Student: The target is General transcription factor IIH subunit 4, from Plasmodium.

Target sequence: MNGNNNLEMGLIVQSNFKVYLYTNSTLKINILSHLCELQARTPNMVVGILTRRSVLNAYNSDITANQIIKFLESYAHPGRSNFKSSIPVNVITQLKLWESERHRLTLDDAIVFKSFEKEFLPHLYQQIVVWANSKNYLLHYTPWPKNANSPEFDVWMKAEKYLCCIYESKNEIIDKIKEIREKLMKKRQNA

Starting binder sequence: MLVIKVFDDDDDDDDDDDYTAVRVFYIRLRLDDDDDELIIMARPRGNVRAVYNYGGIRFDLSIEKDDDGNYRVTVSYDDDPVTFTIDRR

Predicted complex (target, then binder):
Amino acid sequence: MNGNNNLEMGLIVQSNFKVYLYTNSTLKINILSHLCELQARTPNMVVGILTRRSVLNAYNSDITANQIIKFLESYAHPGRSNFKSSIPVNVITQLKLWESERHRLTLDDAIVFKSFEKEFLPHLYQQIVVWANSKNYLLHYTPWPKNANSPEFDVWMKAEKYLCCIYESKNEIIDKIKEIREKLMKKRQNA
Amino acid sequence: MLVIKVFDDDDDDDDDDDYTAVRVFYIRLRLDDDDDELIIMARPRGNVRAVYNYGGIRFDLSIEKDDDGNYRVTVSYDDDPVTFTIDRR
């Protein structure tokens, strides 16, 4: 044993998500505290548990599932070094599932265009929506009924409509709205 | 699907004869049943706190603006917060 700071038996991850860290290193213990909920500490050992809450908190601090896995593998107990991975497969899978679950929730900076119903131009809104979607600018729109001759379509025509696009597309959307409006006004005048 | 618009009919950030526009945070939560989602279009304002319930999930929204002009948007569902930081200089 080379002093208190050099005797490390490594880190053990169990399939029940418990983590045992045999160290006197304050740095390693502090890192572990950002990844899991610490449950116990003795002079030579720390016990933590990887929970959804602790792991999502780490992801919120820009730590990735792969970084957690690399940390746990880098300090793995020597007796586990002959496995393909020193971390149980179910723990690796769960860390990656929690990361993908985070991606289910997204936020975009966006712009909403409204007041399309005041123009009474046929198909203005629909053409803008189709165009914005073709550019991958479209986040949300007010869907229209498939049957243009239906009463539901007449209701939709008079209803307030929203076009939600990524904010970076704002000026292109504005230019496209003006272009389509001008074309439709020309057609109306020539009919 | 549930769509929540957190802006008034009178709200505009950019208005002329040809269009009316409002800037928002577009927040999307895909629920476990892949065909369902919660969408919130929220004004980028400080001191926003809202709670929504959809599909048996409580969804907490908090928007705070810091002194540097950045927005901190915290979204919690199932008691697990996700925080977004947005630079809106």

All the structures and effects on binding here come from computer prediction, not laboratory measurement.

Would p.Val73Leu/p.Val75Glu strengthen the binder's grip?

Tutor: No, the predicted grip weakens, so the starting binder remains the working design. Val73 rests on the target's Leu107 and Val75 on its Leu105. In the mutant, Leu73 shifts to Leu105, while Glu75 forms a salt bridge with target Arg104. That charge pair probably fails to repay the disturbed hydrophobic packing.

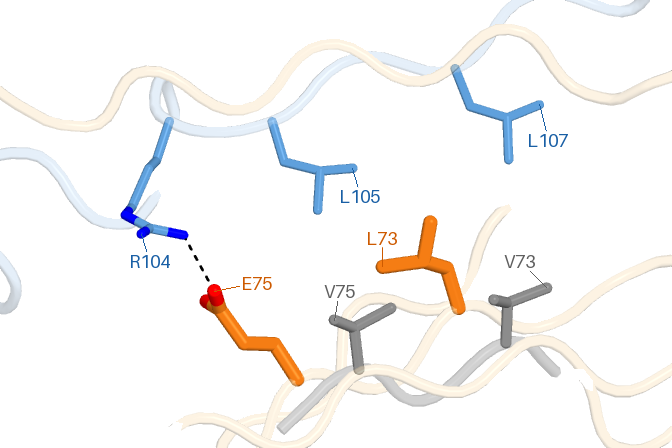
Binder mutations p.Val73Leu/p.Val75Glu near target Arg104, Leu105 and Leu107, with old side chains gray, new ones orange and target residues blue. Here and below, any dashes link polar atoms that lie close in one sampled model; the discussion ignores those that don't recur across predictions.

Student: Tell me whether p.Asp9Tyr/p.Arg88Glu gains or loses affinity.

Tutor: It loses predicted affinity. Both positions lie in binder loops. Tyr9 gives up a backbone hydrogen bond to target Lys114, as does nearby Asp11, and Glu88 cannot keep arginine's salt bridge to target Asp109. Either mutation could be responsible.

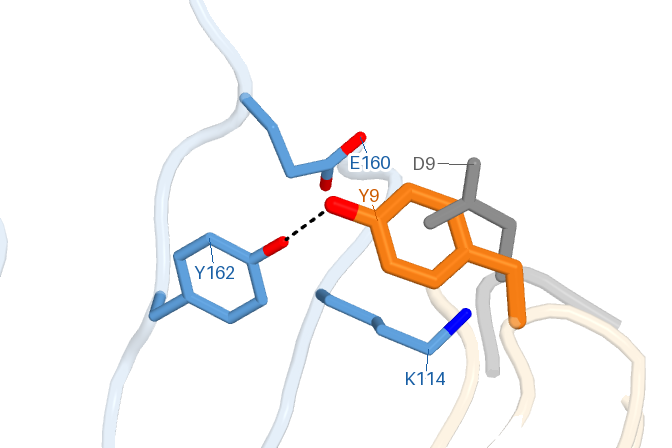
Binder mutation p.Asp9Tyr with target Lys114, Glu160 and Tyr162.

Student: Does p.Asp32Lys/p.Asp80Asn leave binding unchanged?

Tutor: No, predicted binding goes up, and this becomes the working design. The binder's two aspartates had paired with target Arg104 and Arg52. Now Lys32, in a loop, lies against Arg104 and forms a salt bridge with target Glu101. Asn80, on a strand, hydrogen-bonds to that glutamate and touches target Arg52 and Leu56. Shedding negative charge near Glu101 may help, though the two mutations share the credit.

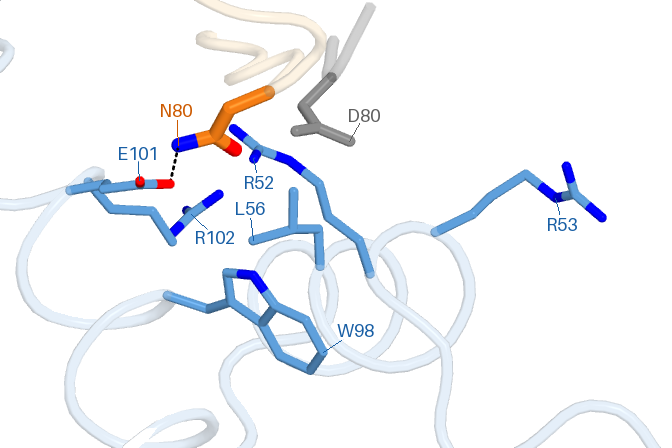
Binder mutation p.Asp80Asn with target Arg52, Leu56 and Glu101.

Student: What does p.Thr20Asp/p.Asn80Tyr do to affinity?

Tutor: Nothing meaningful in the prediction, so neither mutation is kept. Asp20 retains threonine's backbone pairing with target Lys114, but its other hydrogen bond moves to target Ser115. Tyr80 still touches the target's Arg52 and Leu56 without bonding to Glu101, which suggests that bond is dispensable.

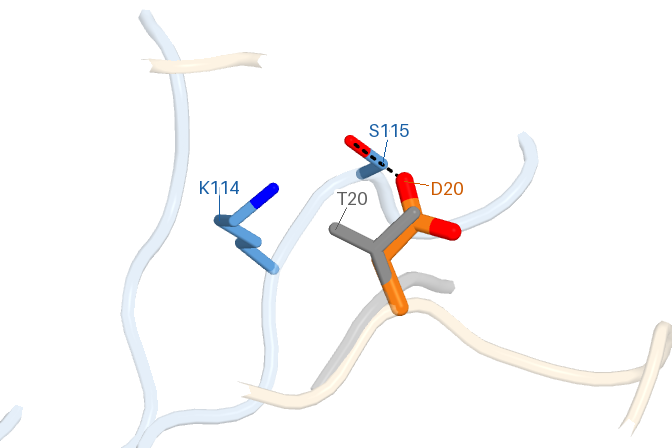
Binder mutation p.Thr20Asp with target Lys114 and Ser115.

Student: How does p.Phe7His/p.Val22Glu fare against the working design?

Tutor: It is predicted to fare worse. Phe7 lies against target Lys114 and Tyr162, whereas the more polar His7 finds no lasting contact. Glu22 keeps valine's backbone pairing with target Val112 and adds a salt bridge to Lys114. The lost aromatic packing may outweigh that gain.

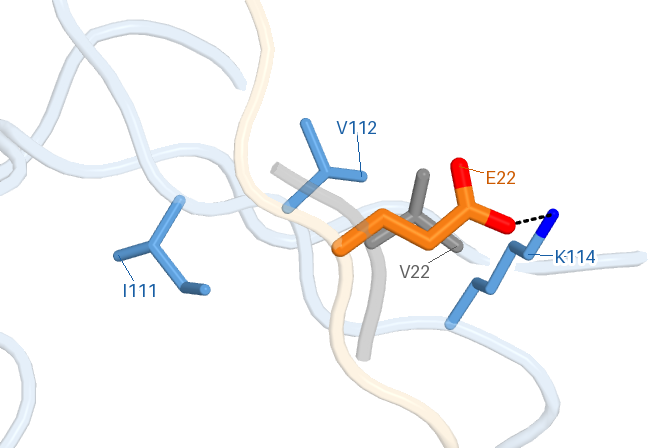
Binder mutation p.Val22Glu with target Ile111, Val112 and Lys114.

Student: Is p.Arg23Lys/p.Arg30Glu a weaker or stronger partner?

Tutor: Weaker, the prediction suggests. Both sit on the binder's second strand, which pairs with the target's backbone. Lys23 still touches target Tyr167 but loses the salt bridge to target Asp109, perhaps because it lacks arginine's reach and forked tip. Glu30 stays paired with target Arg104, so the lost bridge is the more visible cost.

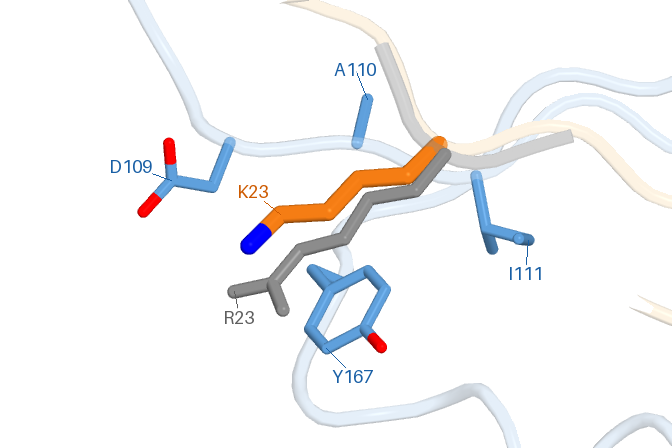
Binder mutation p.Arg23Lys with target Asp109 and Tyr167.

Student: Would p.Arg23Glu/p.Phe25Tyr tighten the hold on the target?

Tutor: No, the modelled hold is far weaker. Glu23 hydrogen-bonds to target Tyr167, but replaces the partner of target Asp109 with a like charge. Tyr25 rests on target Leu107 as phenylalanine did. I suspect the charge reversal, although a hydroxyl beside that leucine could also hurt.

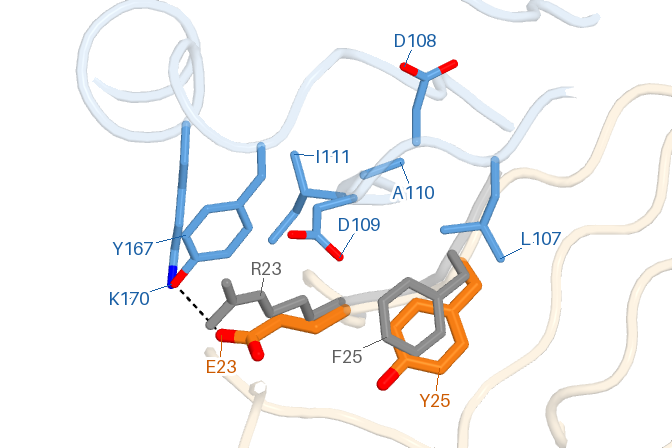
Binder mutations p.Arg23Glu/p.Phe25Tyr with target Leu107, Asp109 and Tyr167.

Student: Does p.Thr20Asp/p.Tyr26Phe gain or lose affinity?

Tutor: Neither; predicted affinity is about the same, and the working design stands. Asp20 bonds to target Lys114 and Ser115. Phe26 loses tyrosine's hydrogen bond to the backbone of target Leu139, yet still nestles against the target's Leu139, His140 and Cys164. The ring seems to matter more than its hydroxyl.

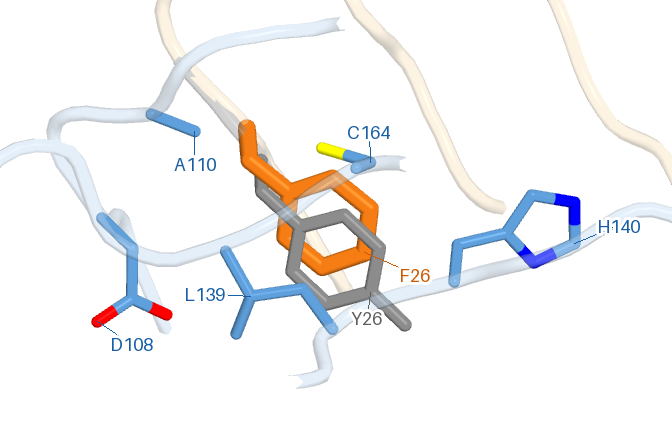
Binder mutation p.Tyr26Phe with target Leu139, His140 and Cys164.

Student: Is binding unchanged by p.Asp18Glu/p.Val75Tyr?

Tutor: No, predicted binding drops sharply. Glu18, in a loop, preserves aspartate's salt bridge with target Arg181 and adds contact with target Ile177. Tyr75 still touches target Leu105, but the binder's Val82 no longer does. The bulky ring may be crowding a cluster that valine fits.

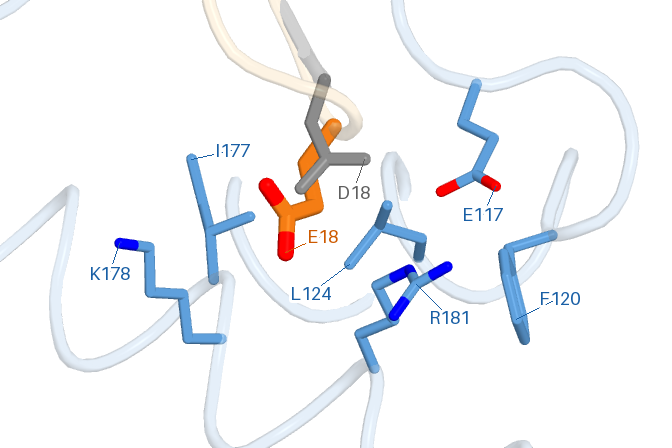
Binder mutation p.Asp18Glu with target Glu117, Ile177 and Arg181.

Student: What effect does p.Asp11Gln/p.Phe84Met have on affinity?

Tutor: It lowers the predicted affinity. Gln11 keeps the backbone hydrogen bond to target Lys114, and Met84 covers target Leu105, Thr106 and Leu107 just as phenylalanine did. The contacts do not explain the decline, though a flexible methionine might pack less firmly than a ring.

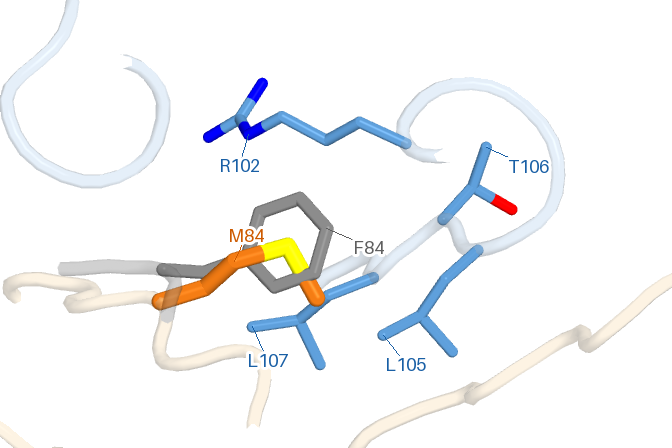
Binder mutation p.Phe84Met with target Leu105, Thr106 and Leu107.

Student: Briefly, how does p.Asp17Phe/p.Ile39Leu compare with the working design?

Tutor: About equally in the prediction, so it is set aside. Asp17 only grazes target Glu117, and Ile39 only grazes target His140. Phe17 and Leu39 each make fuller contact with the same partner, but extra packing at these margins apparently adds little.

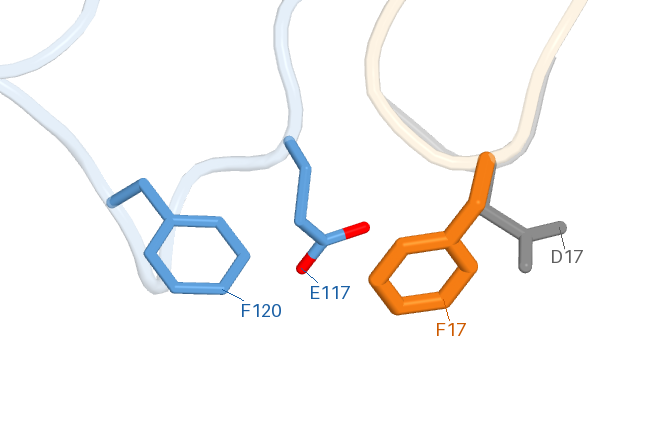
Binder mutation p.Asp17Phe with target Glu117 and Phe120.

Student: Does p.Phe25Trp/p.Arg88His make a weaker or stronger partner?

Tutor: A weaker one, as modelled. Trp25 stays on target Leu107, and His88 moves onto it, abandoning arginine's salt bridge with target Asp109. Meanwhile the binder's Phe84 loses Leu107 and its Val82 loses target Leu105. Crowding, the missing bridge or both could be the cause.

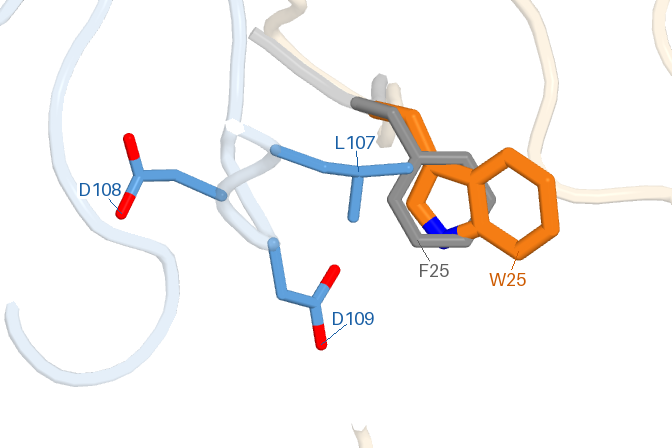
Binder mutation p.Phe25Trp with target Leu107, Asp108 and Asp109.

Student: Would p.Tyr19Trp/p.Arg30Lys strengthen the grip?

Tutor: No, predicted binding stays roughly where it was, and neither mutation is carried forward. Trp19 keeps tyrosine's contacts with target Phe113, Phe116 and Ile177, and adds Ile174. Lys30 packs less against target Arg104 but keeps the backbone pairing. A large aromatic at 19 and a positive charge at 30 both survive, which may explain the tolerance.

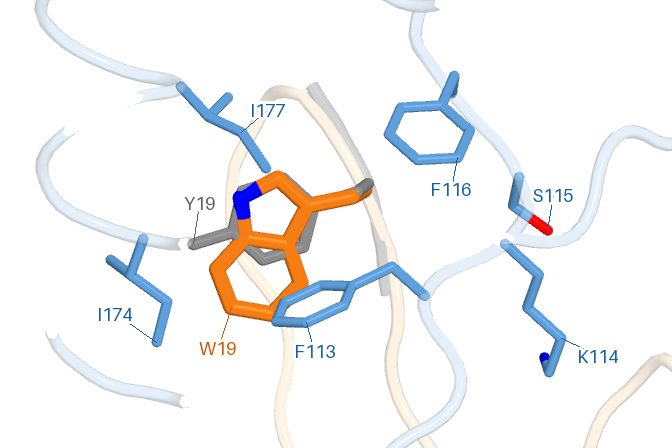
Binder mutation p.Tyr19Trp with target Phe113, Phe116, Ile174 and Ile177.

Student: Tell me whether affinity rises or falls with p.Tyr19His/p.Arg23Lys.

Tutor: It is predicted to fall. The smaller His19 hydrogen-bonds to target Arg181 but loses contact with target Phe113. Lys23 again fails to bridge to target Asp109. That recurring loss points toward arginine at 23, without clearing the histidine.

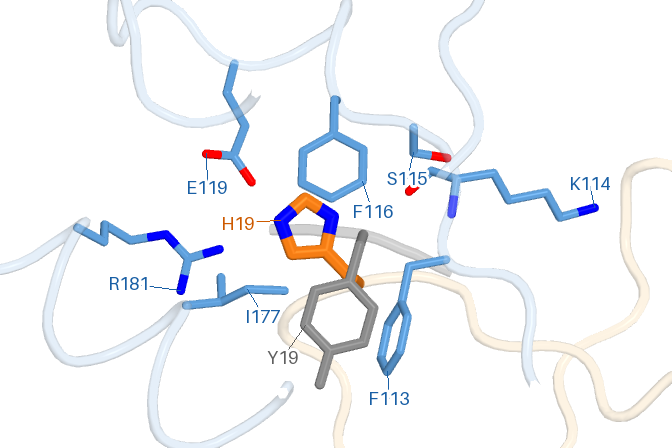
Binder mutation p.Tyr19His with target Phe113, Phe116, Ile177 and Arg181.

Student: Does p.Asp18Val/p.Val75Arg leave binding as it is?

Tutor: No, computed binding goes down a long way. Val18 exchanges the salt bridge with target Arg181 for packing against it and target Phe120 and Leu124. Arg75 leaves target Leu105 and merely brushes Glu101, while binder Val82 and Phe84 lose contacts with the target's leucines. As with glutamate and tyrosine, replacing Val75 seems to unsettle this cluster.

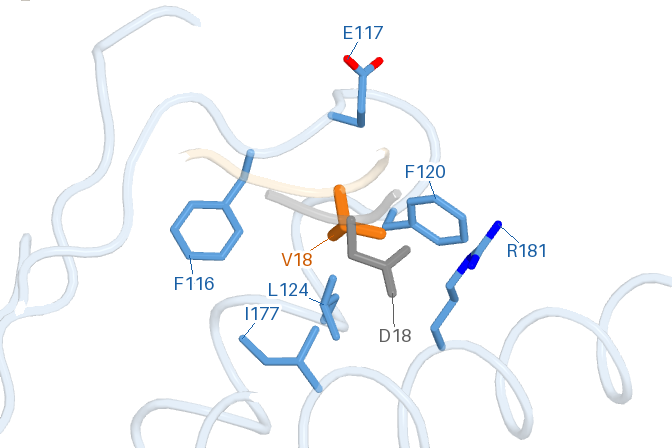
Binder mutation p.Asp18Val with target Phe120, Leu124 and Arg181.

Student: What does p.Ala21Phe/p.Pro81Arg do to affinity?

Tutor: It raises predicted affinity, making this the working design. Phe21 keeps alanine's contacts with target Ile111 and Phe113 and extends to Lys170, plausibly filling spare room. Pro81 hardly reached target Asn60, but Arg81 lies against it and makes hydrogen bonds involving the backbone with Asn60 and target Arg102. Removing proline frees a backbone NH, which may help. Binder Tyr77 also gains a hydrogen bond to Arg102's backbone. Which mutation matters more is unresolved.

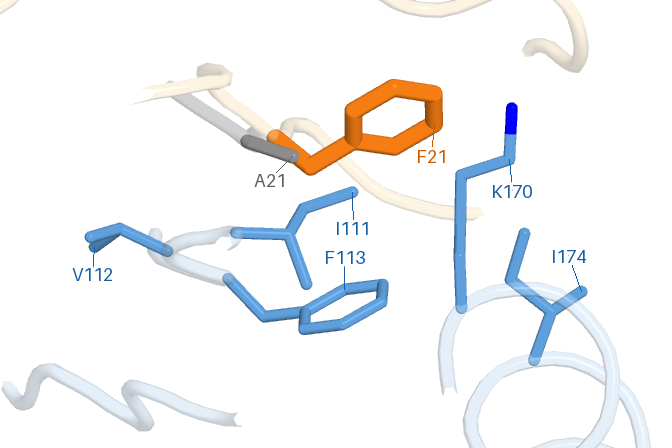
Binder mutation p.Ala21Phe with target Ile111, Phe113 and Lys170.

Student: How does p.Tyr26Trp/p.Ile27Ser fare beside that design?

Tutor: Far worse, by prediction. Trp26 loses tyrosine's contact with target His140 and its hydrogen bond to target Leu139. Ser27 bonds to the backbone of target Thr106 but gives up isoleucine's packing on Leu107. Binder Arg30 also stops pairing with target Arg104, suggesting that an oversized ring, a lost hydrophobic contact or both loosen the strand.

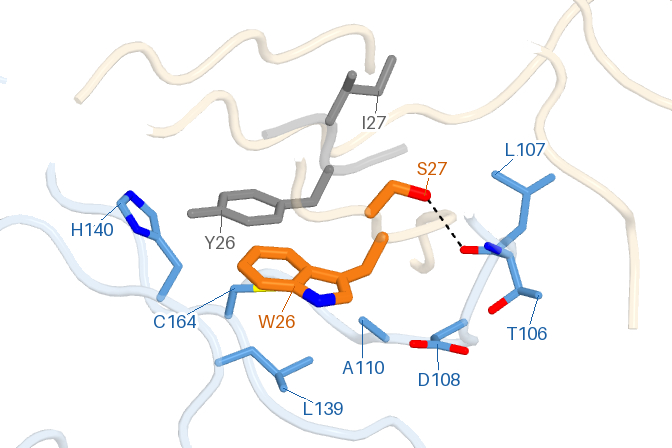
Binder mutations p.Tyr26Trp/p.Ile27Ser with target Thr106, Leu107, Leu139 and His140.

Student: Is p.Arg30Glu/p.Arg88Ala a weaker or stronger partner?

Tutor: Weaker, it appears from the model, so the working design stays. Glu30 still pairs with target Arg104 but loses arginine's hydrogen bond to the backbone of target His103. Here neither Arg88 nor Ala88 holds a steady target contact. Binder Asp9 and Asp11 also release target Lys114. Both mutants containing Glu30 decline while the one with Lys30 holds level, hinting that positive charge suits this position.

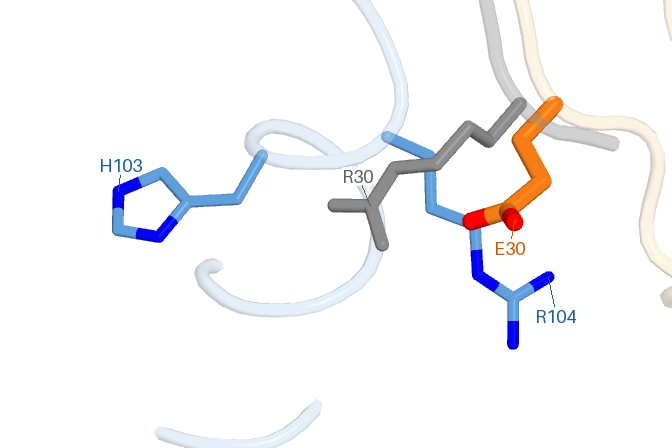
Binder mutation p.Arg30Glu with target His103 and Arg104.

Student: Which design is best overall?

Tutor: The one carrying p.Ala21Phe/p.Asp32Lys/p.Asp80Asn/p.Pro81Arg. It is predicted to bind far better than the starting binder, and its interface is modelled with confidence.

Final binder sequence: MLVIKVFDDDDDDDDDDDYTFVRVFYIRLRLKDDDDELIIMARPRGNVRAVYNYGGIRFDLSIEKDDDGNYRVTVSYDDNRVTFTIDRR

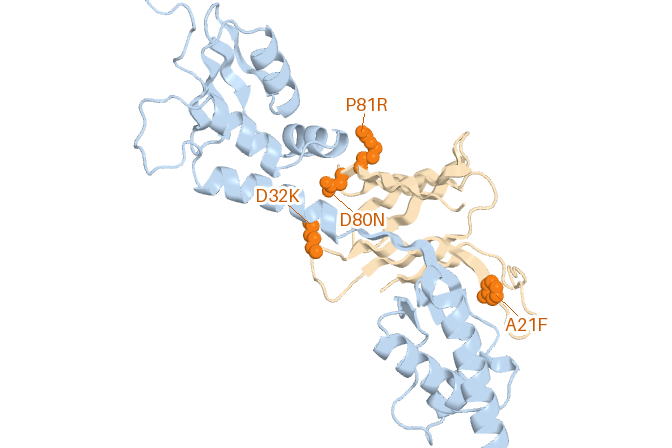
The whole final complex, with the target pale blue, the binder pale orange and side chains that differ from the start as orange spheres.

Student: So what does this target want from a binder?

Tutor: The predictions favor an extended strand, with binder residues 20 to 30 pairing backbone to backbone along the target from Lys114 to Arg104. They also favor hydrophobic cover for target Leu105 and Leu107, supplied by binder Phe25, Ile27, Leu29, Phe59, Val73, Val75, Val82, Phe84 and Ile86.

Along the binder's strand, the preferred side chains are a large aromatic at 19, phenylalanine at 21, arginine at 23 to meet target Asp109, tyrosine or phenylalanine at 26, and a positive residue at 30. Near the target's helices, the best design has lysine at 32, an uncharged residue at 80 and arginine at 81, although the contacts of Lys32 and Asn80 with target Glu101 do not persist in it.

The predictions discourage charged or bulky residues at 75, replacing Arg23, glutamate at 30, and enlarging the rings at 25 and 26. Mutants that replace Phe7, Ile27, Phe84 or Arg88 also fare worse. Because the mutations come in pairs, each single-position preference is an inference, but a new salt bridge or hydrogen bond repeatedly fails to make up for lost hydrophobic packing.